User: I have a 78-residue minibinder designed against the ribonuclease P protein component from Microvirga.

Target: MREPRADLTIGRLTKRPDFVAAASGRRFHTERMSVQARLRDHPDSDSSASGLRVGLTVTKRVGHATERNRIKRRLRAAIPMAAQDYAAIHADVVIIGRREILTADYDVLIDDLRRALRVVTKPKSAHLSDRTLPSSPPSQGERRGHSHA

Starting design: DYEYYAQMEEMFDKVMEKMAKAGEGENEELEELYSQFMFFFYIMVDFDEDGEEEELSEEENEKLFQELQKIYEKFMAQ

Structure prediction before any mutation:
């Protein structure tokens, strides 16, 4: 599991409720994929796995089973390249692959995934800690006390 | 094989398009309906890479598709 390189410290999501839970988290979308994720407080019962778990899905209308499997294979190959810096984050990530993955350059897929992972693994506040999550940075603008209504 | 997969994909595309136009968290009812839609959507998609997905009966698929459609209609009416 902590196989540093080859494959993974990255686990797999295999249970549908975990896919559903990720839908409520942050979302990132491109022409090639939709990505959703939620942070976990600690591994649930299904995780003998590392912190990051990734689940793949495509709709059955994307194409023939061969095409759907090819989409999954391309994503599987790209994930290790994109996710190295995120492998320790306790998050469940779901990727919904679209047909455009079949013809995308590999570098584009990796870039999509890197951008997606950066967005969807953040806490819901867009400003994690370098902006303001209610813990008020120095120049706390204006939010506090705004309940003047 | 069934035509409802094609309809499901069309609904998914429209849902994603509408969510992309909406700001995150700006419409709580839309977000709730989105979550409900994705609940049923994920029951019906092919996410099985290693054979972990359990097959649904035809009756179960039809029932789930009907629920998906109901939620979709509410979602699009928002």
């Amino acid at each position: 599991m902590r196989e540093p390189r080859a494959d993974l410290t990255i686990g797999r999501l295999t249970k549908r409720p975990d896919f559903v839970a990720a839908a409520s988290g942050r979302r990132f979308h491109t022409e090639r994929m939709s990505v959703q994720a939620r942070l976990r407080d600690h591994p649930d019962s299904d995780s003998s796995a590392s912190g990051l778990r990734v689940g793949l899905t495509v709709t059955k209308r994307v194409g023939h089973a061969t095409e759907r499997n090819r989409i999954k294979r391309r994503l599987r190959a790209a994930i290790p390249m994109a996710a190295q810096d995120y492998a320790a984050i306790h998050a469940d990530v779901v990727i919904i692959g679209r047909r455009e993955i079949l013809t995308a350059d590999y570098d584009v897929l990796i870039d999509d995934l890197r951008r997606a992972l950066r967005v969807v693994t953040k806490p819901k506040s867009a400003h994690l800690s370098d902006r303001t999550l209610p813990s008020s940075p120095p120049s706390q603008g204006e939010r506090r006390g705004h309940s003047h209504a | 094989d069934y035509e409802y997969y094609a309809q499901m994909e069309e609904m998914f595309d429209k849902v994603m398009e509408k969510m992309a136009k909406a700001g995150e968290g700006e419409n709580e009812e839309l977000e709730e309906l989105y979550s409900q839609f994705m609940f049923f959507f994920y029951i019906m998609v092919d996410f099985d890479e290693d054979g972990e997905e359990e097959e649904l009966s035809e009756e179960e698929n039809e029932k789930l598709f009907q629920e998906l459609q109901k939620i979709y209609e509410k979602f699009m009416a928002q």

How does the design sit?

Advisor: Every structure and binding effect I describe is computed, not measured. The binder uses its first two helices and the loops after them. Its Met38, Phe39 and Tyr42 cover a nonpolar patch around target Phe19, Val20 and Ala23. Around that, its acidic residues meet basic ones: Glu31 pairs with target Arg27, and Asp46 with target Arg68 and Lys72.

User: Binder Glu24, in the loop between those helices, forms a salt bridge with target Arg26. Does E24K improve or worsen binding?

Advisor: It worsens predicted binding, so the starting design stays. The variant has no reliable pose, but lysine plausibly turns an attraction to arginine into repulsion.

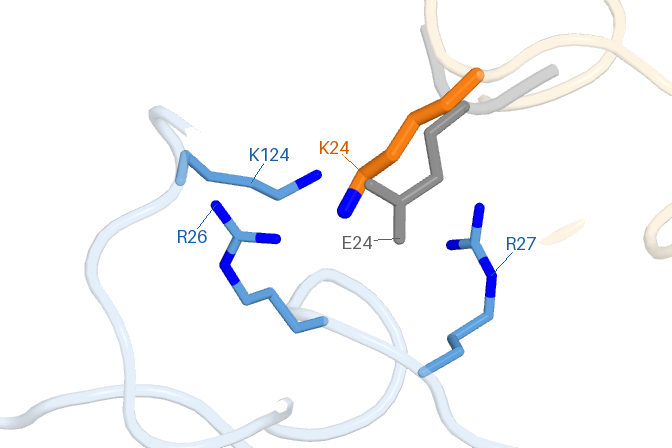
E24K overlaid on the earlier pose near target Arg26 and Arg27, with the old side chain gray, the new one orange and target residues blue. Throughout, dashed lines are the polar contacts of just the one model drawn; some don't hold up in repeat predictions, and the text doesn't count them.

User: Rate D13I + S35V. Binder Asp13, in helix 1, pairs with target Arg98; Ser35, in helix 2, grazes target Ser24.

Advisor: Beneficial, by prediction, and this becomes the best design so far. Ile13 rests against target Arg98, and Val35 against target Ala23 and Ser24. Binder Tyr34 also gains contact with target Ala23. Broader nonpolar packing probably helps, though neither mutation can take the credit alone.

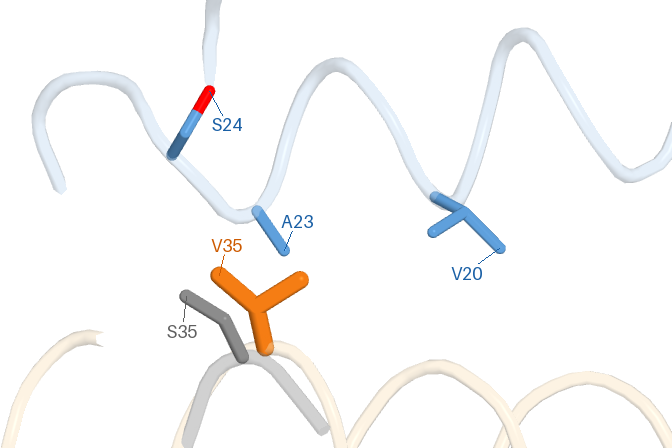
S35V beside target Val20, Ala23 and Ser24.

User: Imagine adding F12N + E49A + E53Q. Binder Phe12, in helix 1, lies against target Ser34 and Ile96. In the loop after helix 2, Glu49 pairs with target Arg76, while Glu53 has no lasting contact. How would affinity compare?

Advisor: Predicted affinity is much lower, and the variant is dropped. No dependable pose emerges. Losing the phenyl ring's packing is one possible cause, but the three effects can't be separated.

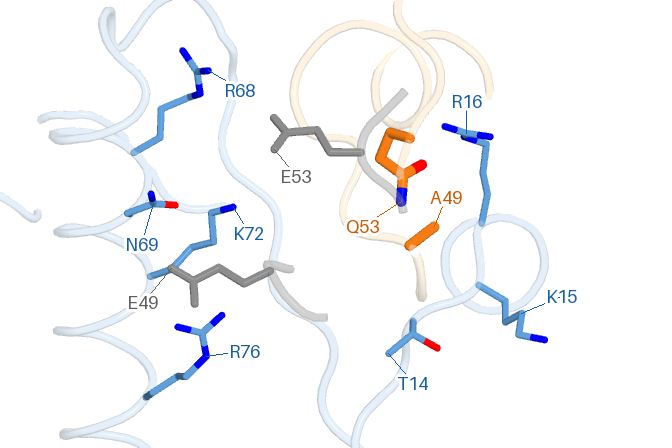
E49A and E53Q overlaid on the earlier pose near target Arg16, Lys72 and Arg76.

User: Binder Asp50, in that same loop, forms a salt bridge with target Arg12. Does D50E help or hurt?

Advisor: Neither; the prediction looks neutral, and Asp50 stays. Glutamate keeps the charge but finds no steady partner, suggesting that this bridge contributes little.

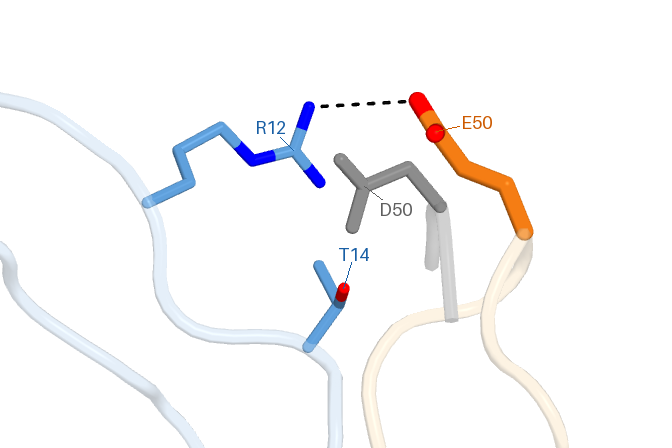
D50E near target Arg12 and Thr14.

User: Rate M16Y + F41L. Binder Met16, in helix 1, touches target His29; Phe41, in helix 2, touches target Thr59 and Ile96.

Advisor: Harmful, according to the prediction, so neither is kept. The placement is uncertain. A rigid tyrosine may fit less well than flexible methionine, or leucine may leave a gap where the ring sat.

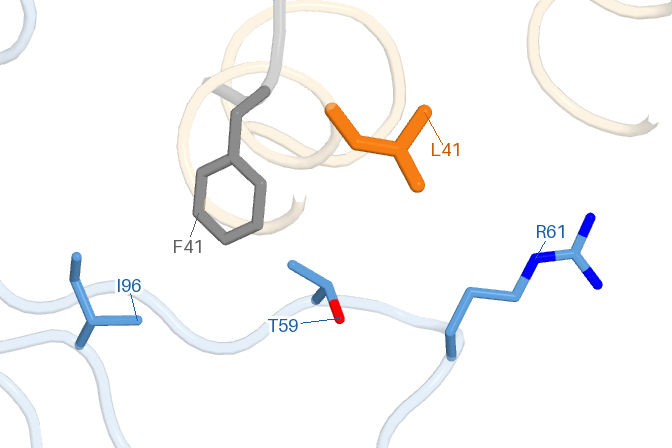
F41L near target Thr59, Arg61 and Ile96.

User: How would affinity compare with I13H + M19K + E49Q? Binder Ile13 and Met19, in helix 1, lean on target Arg98 and Arg27 respectively, and Glu49 pairs with target Arg76.

Advisor: It is predicted to be far lower, so all three are discarded. Without a trustworthy pose, the cause is open. Lysine near target Arg27 and the loss of an acid could both suit this basic surface poorly.

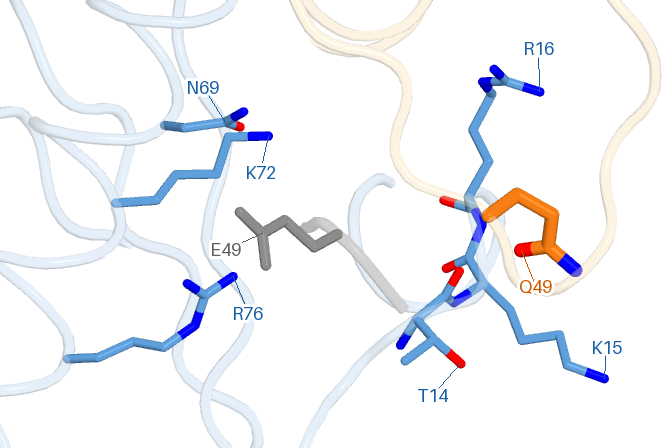
E49Q overlaid on the earlier pose near target Thr14, Lys72 and Arg76.

User: Does E49D alone improve or worsen binding? It shortens the binder side chain paired with target Arg76.

Advisor: Neither; computed binding is about the same, and Glu49 stays. Asp49 touches target Thr14 instead, while binder Asp48 gains a backbone hydrogen bond to target Arg12 and contact with target Leu56. The loop seems able to trade one set of contacts for another.

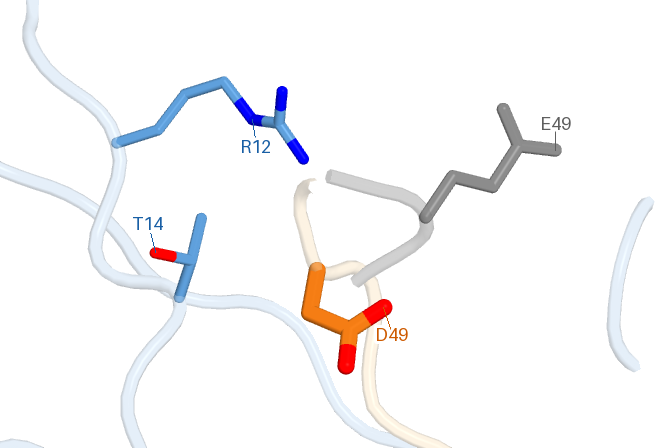
E49D near target Arg12 and Thr14, with the old binder overlaid on the new pose.

User: Rate F41Y, which changes the binder ring lying against target Thr59 and Ile96.

Advisor: Very harmful in the prediction, so Phe41 stays. There is no reliable pose to inspect. Tyrosine adds only a hydroxyl, which may crowd the site or be buried without a hydrogen-bond partner.

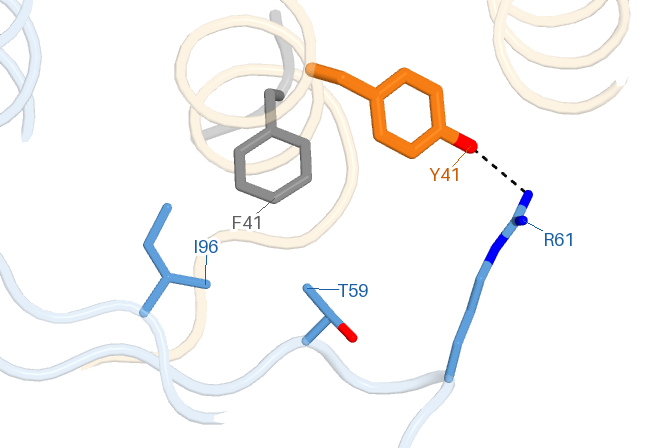
F41Y near target Thr59, Arg61 and Ile96.

User: Imagine changing only E24N. Binder Glu24 currently packs and pairs with target Arg26 and hydrogen-bonds to the backbone of target Arg27. How would affinity compare?

Advisor: Predicted affinity is higher, making this the best design so far. Asn24 gives up the salt bridge, keeps the packing and backbone bond, and adds a hydrogen bond to target Arg27. That amide bonding may outweigh the losses, which include binder Tyr42's bond to target Gln36.

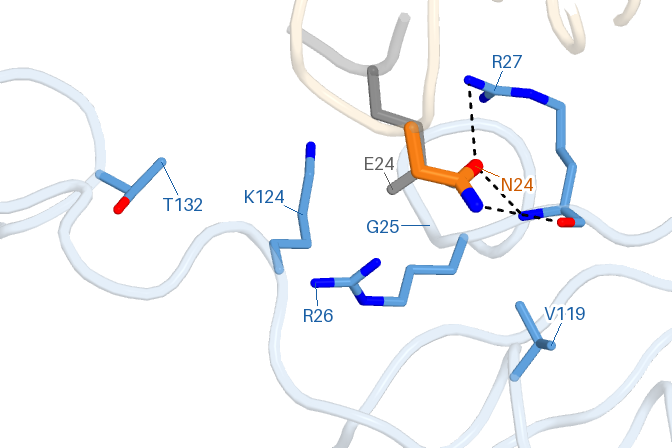
E24N beside target Gly25, Arg26 and Arg27.

User: Does M19W + E31R improve or worsen binding? Binder Met19 touches target Arg27, and Glu31, in helix 2, forms a salt bridge with it.

Advisor: It greatly worsens predicted binding and is dropped. The pose is unresolved. Charge reversal beside an arginine is a likely cause, though the bulky tryptophan could also interfere.

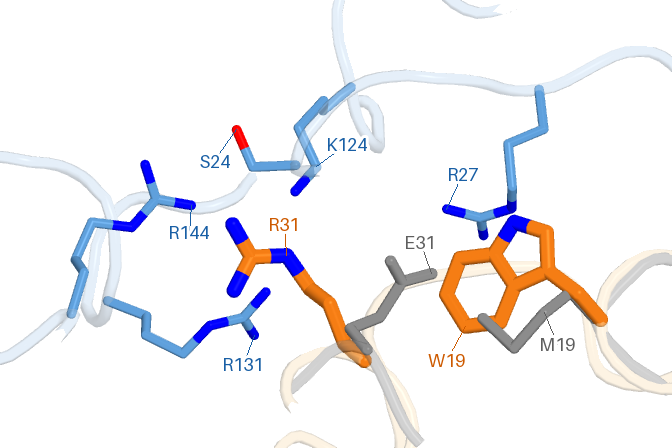
E31R and M19W overlaid on the earlier pose near target Ser24 and Arg27.

User: Rate N24A, replacing the binder amide that touches target Arg26 and bonds to target Arg27.

Advisor: Strongly harmful, by prediction, so Asn24 stays. Ala24 holds no lasting contact, and binder Tyr42 rearranges its bonds, losing one to target Arg16 and regaining one to target Gln36. A methyl group cannot hydrogen-bond, so the loop probably loses an anchor.

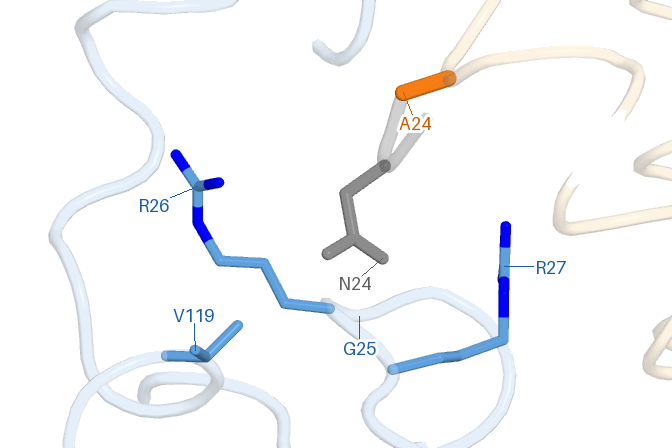
N24A near target Gly25, Arg26 and Arg27.

User: How would affinity compare with just Y42L? Binder Tyr42, in helix 2, contacts target Arg16, Phe19, Val20, Val94 and Ile96, with a backbone hydrogen bond to that arginine.

Advisor: Modelled affinity is higher, and this is now the best design so far. Leu42 has a smaller footprint, on target Phe19 and Val20. Elsewhere, binder Glu9 trades its bridge with target Arg61 for a hydrogen bond to target Thr59, and binder Asp48 reaches target Leu56. A compact nonpolar side chain may let the interface settle better, even with fewer contacts of its own.

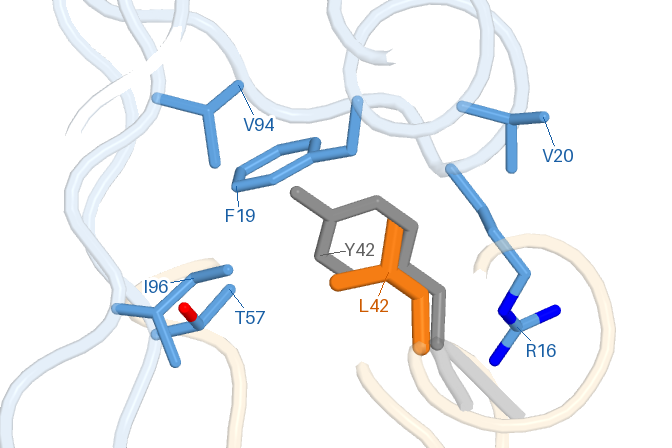
Y42L among target Arg16, Phe19, Val20, Val94 and Ile96.

User: Does I43L + V45S help or hurt? Binder Ile43, in helix 2, brushes target Arg16; Val45, in the following loop, rests on target Thr57.

Advisor: It hurts predicted binding and isn't kept. Leu43 sits more firmly against target Arg16, but Ser45 only skims target residues 57 to 60, and binder Glu9 loses its hold on target Thr59. Giving up valine's packing may cost more than leucine adds.

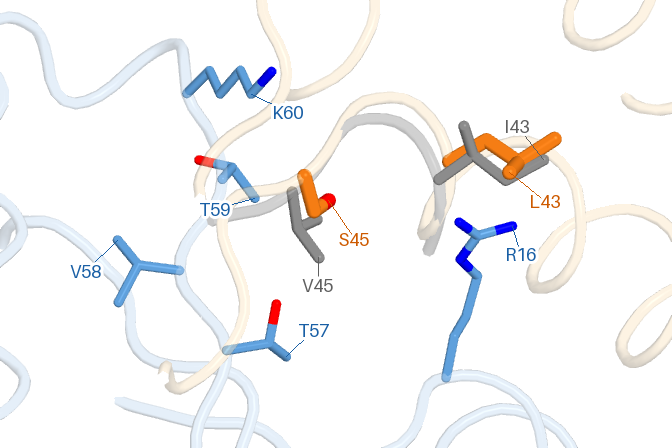
V45S and I43L near target Arg16, Thr57 and Thr59.

User: Rate A20L + F47L + E49I. Binder Ala20, in helix 1, has no steady contact. In the loop, Phe47 lies against target Arg16, Phe19 and Thr57, with a backbone bond to target Lys72, and Glu49 now touches target Thr14.

Advisor: Beneficial, the prediction says, so all three join the best design so far. Leu20 reaches target His29. Leu47 keeps the ring's packing partners without the backbone bond, and Ile49 touches target Thr14 and Phe19. Added nonpolar contact is a plausible reason, though no single mutation is isolated.

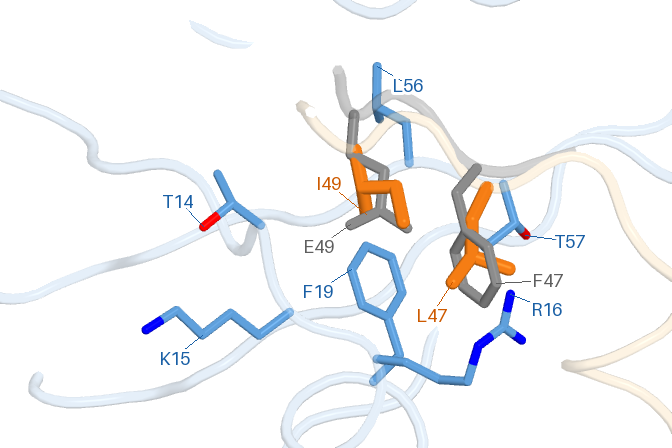
F47L and E49I beside target Thr14, Arg16, Phe19 and Thr57.

User: Imagine N24D + D50E. Binder Asn24 touches target Arg26 and bonds to target Arg27; Asp50 now grazes target Thr14. How would affinity compare?

Advisor: Expected affinity is much lower, so both are rejected. Asp24 forms a salt bridge with target Arg27 but leaves target Arg26, while Glu50 still just grazes target Thr14. Since D50E looked neutral earlier, N24D is the likelier cause. Geometry seems to matter more here than opposite charge.

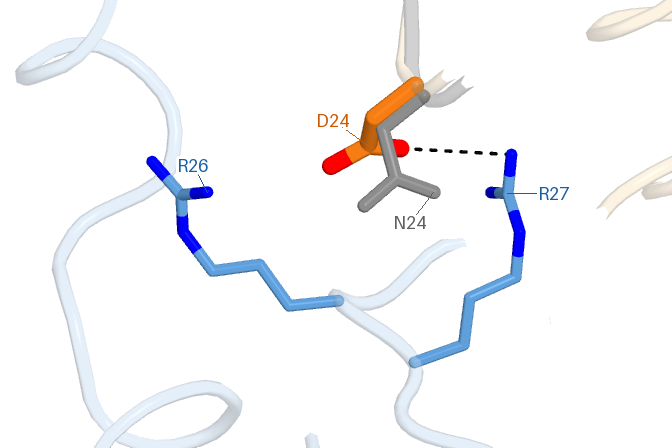
N24D near target Arg26 and Arg27, with the old binder overlaid on the new pose.

User: Binder Ile71, in helix 3, has no lasting target contact. Does I71V improve or worsen binding?

Advisor: It worsens computed binding, so Ile71 stays. Valine makes no steady contact either, so the interface doesn't explain this. The binder's internal packing might suffer.

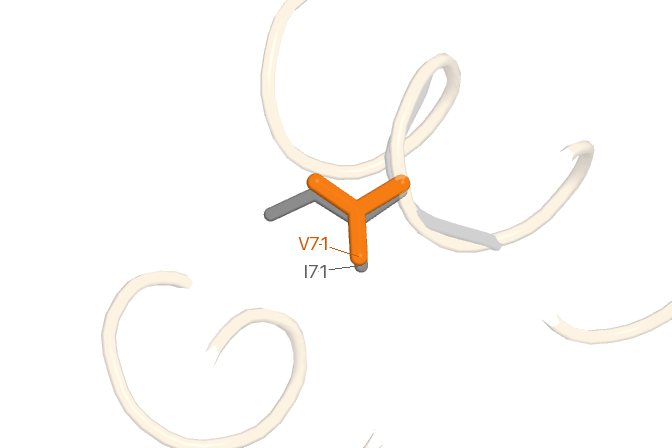
I71V, with the old binder overlaid on the new pose and no target residue close enough to draw.

User: Rate G25A. Binder Gly25, in the loop after helix 1, lightly touches target Arg27.

Advisor: Very harmful, as predicted binding falls sharply, and Gly25 stays. Ala25 has no stable contact, and binder Leu42 loses target Val20. Glycine allows backbone angles that alanine disfavors, which this turn may need.

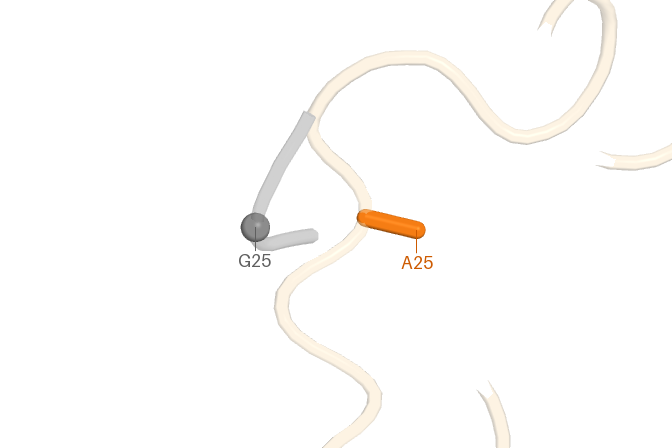
G25A, with the old binder overlaid on the new pose and no target residue within drawing range.

User: How would affinity compare with E9A + M19L + Y34M? Binder Glu9, in helix 1, bonds to target Thr59, touches target Arg61 and pairs with target Arg98. Met19 grazes target Arg27. Tyr34, in helix 2, rests on target Ala23 and Arg27 and bonds to target Gln36.

Advisor: It is predicted to be far lower, and the variant is set aside. The binder adopts a different pose in which none of the new residues holds a contact. Removing polar anchors from both helices probably contributes, though their shares are unknown.

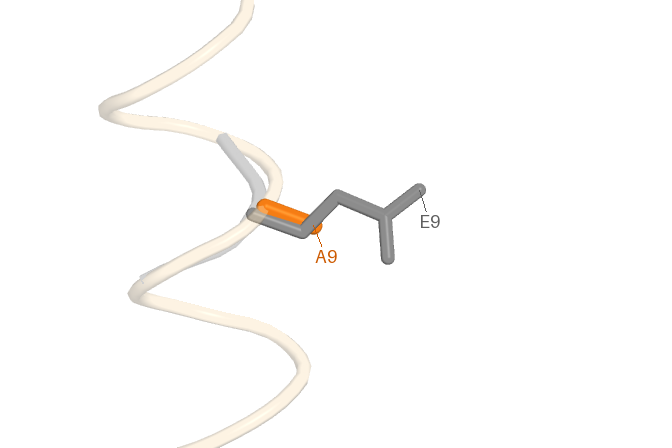
E9A, with the old binder overlaid on the new pose and no target residue near enough to show.

User: Does Q36E + F39Y improve or worsen binding? In helix 2, binder Gln36 has no steady contact, and Phe39 sits on target Val20.

Advisor: Neither; it looks neutral in the prediction and isn't adopted. Binder Glu36 finds no partner, and Tyr39 still sits on target Val20. There seems to be room for a hydroxyl here.

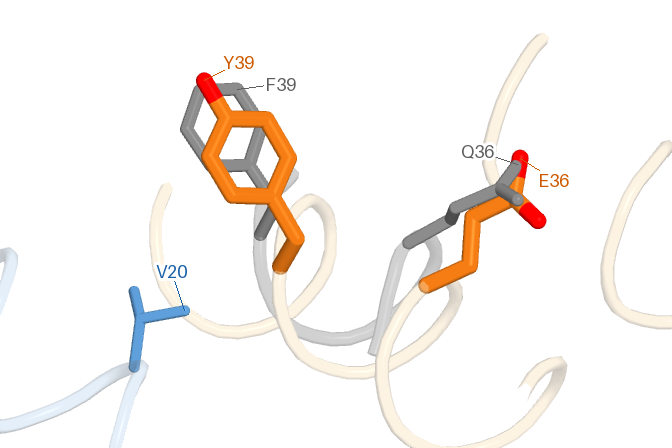
F39Y and Q36E with target Val20.

User: Which design comes out best overall?

Advisor: The one carrying D13I + A20L + E24N + S35V + Y42L + F47L + E49I. It is predicted to bind far better than the start, with a confidently modelled interface.

Final design: DYEYYAQMEEMFIKVMEKMLKAGNGENEELEELYVQFMFFFLIMVDLDIDGEEEELSEEENEKLFQELQKIYEKFMAQ

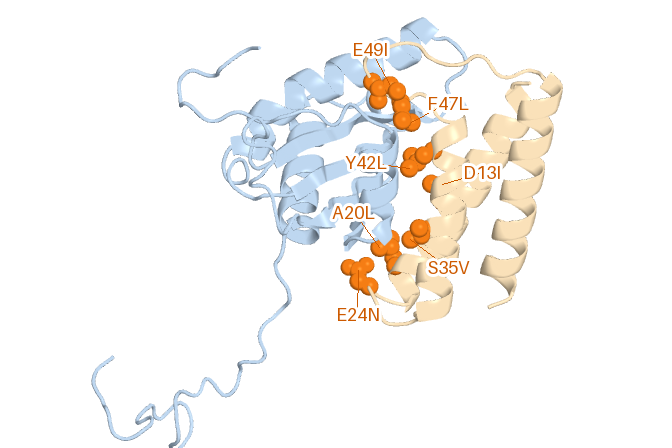
The final complex, with the target pale blue, the binder pale orange and side chains that differ from the start as orange spheres.

User: What does this target want from a binder?

Advisor: The predictions favor aliphatic side chains over the target's Phe19, Val20 and Ala23 patch: binder Val35, Leu42, Leu47 and Ile49. Beside them, binder position 39 accepts phenylalanine or tyrosine. Along helix 1, Phe12, Ile13, Met16 and Leu20 extend the packing to target Ile96, Arg98 and His29. Of the nonpolar mutations kept, only Y42L is supported on its own.

They also favor well-placed polar anchors: binder Glu9 at target Thr59 and Arg98, Asn24 and Glu31 at target Arg27, and Tyr34 at target Gln36. Binder Asp46 and Asp48 bond backbone to backbone with target Val58 and Leu56, while their acids meet target Arg68, Lys72 and Arg76.

The predictions argue against lysine, alanine and probably aspartate at binder position 24, alanine at 25, tyrosine at 41 and valine at 71. Variants that add positive charge near target Arg27 also fare poorly. Yet this basic target doesn't reward every salt bridge: the favored design gives up acids at positions 13, 24 and 49 for packing and hydrogen bonds.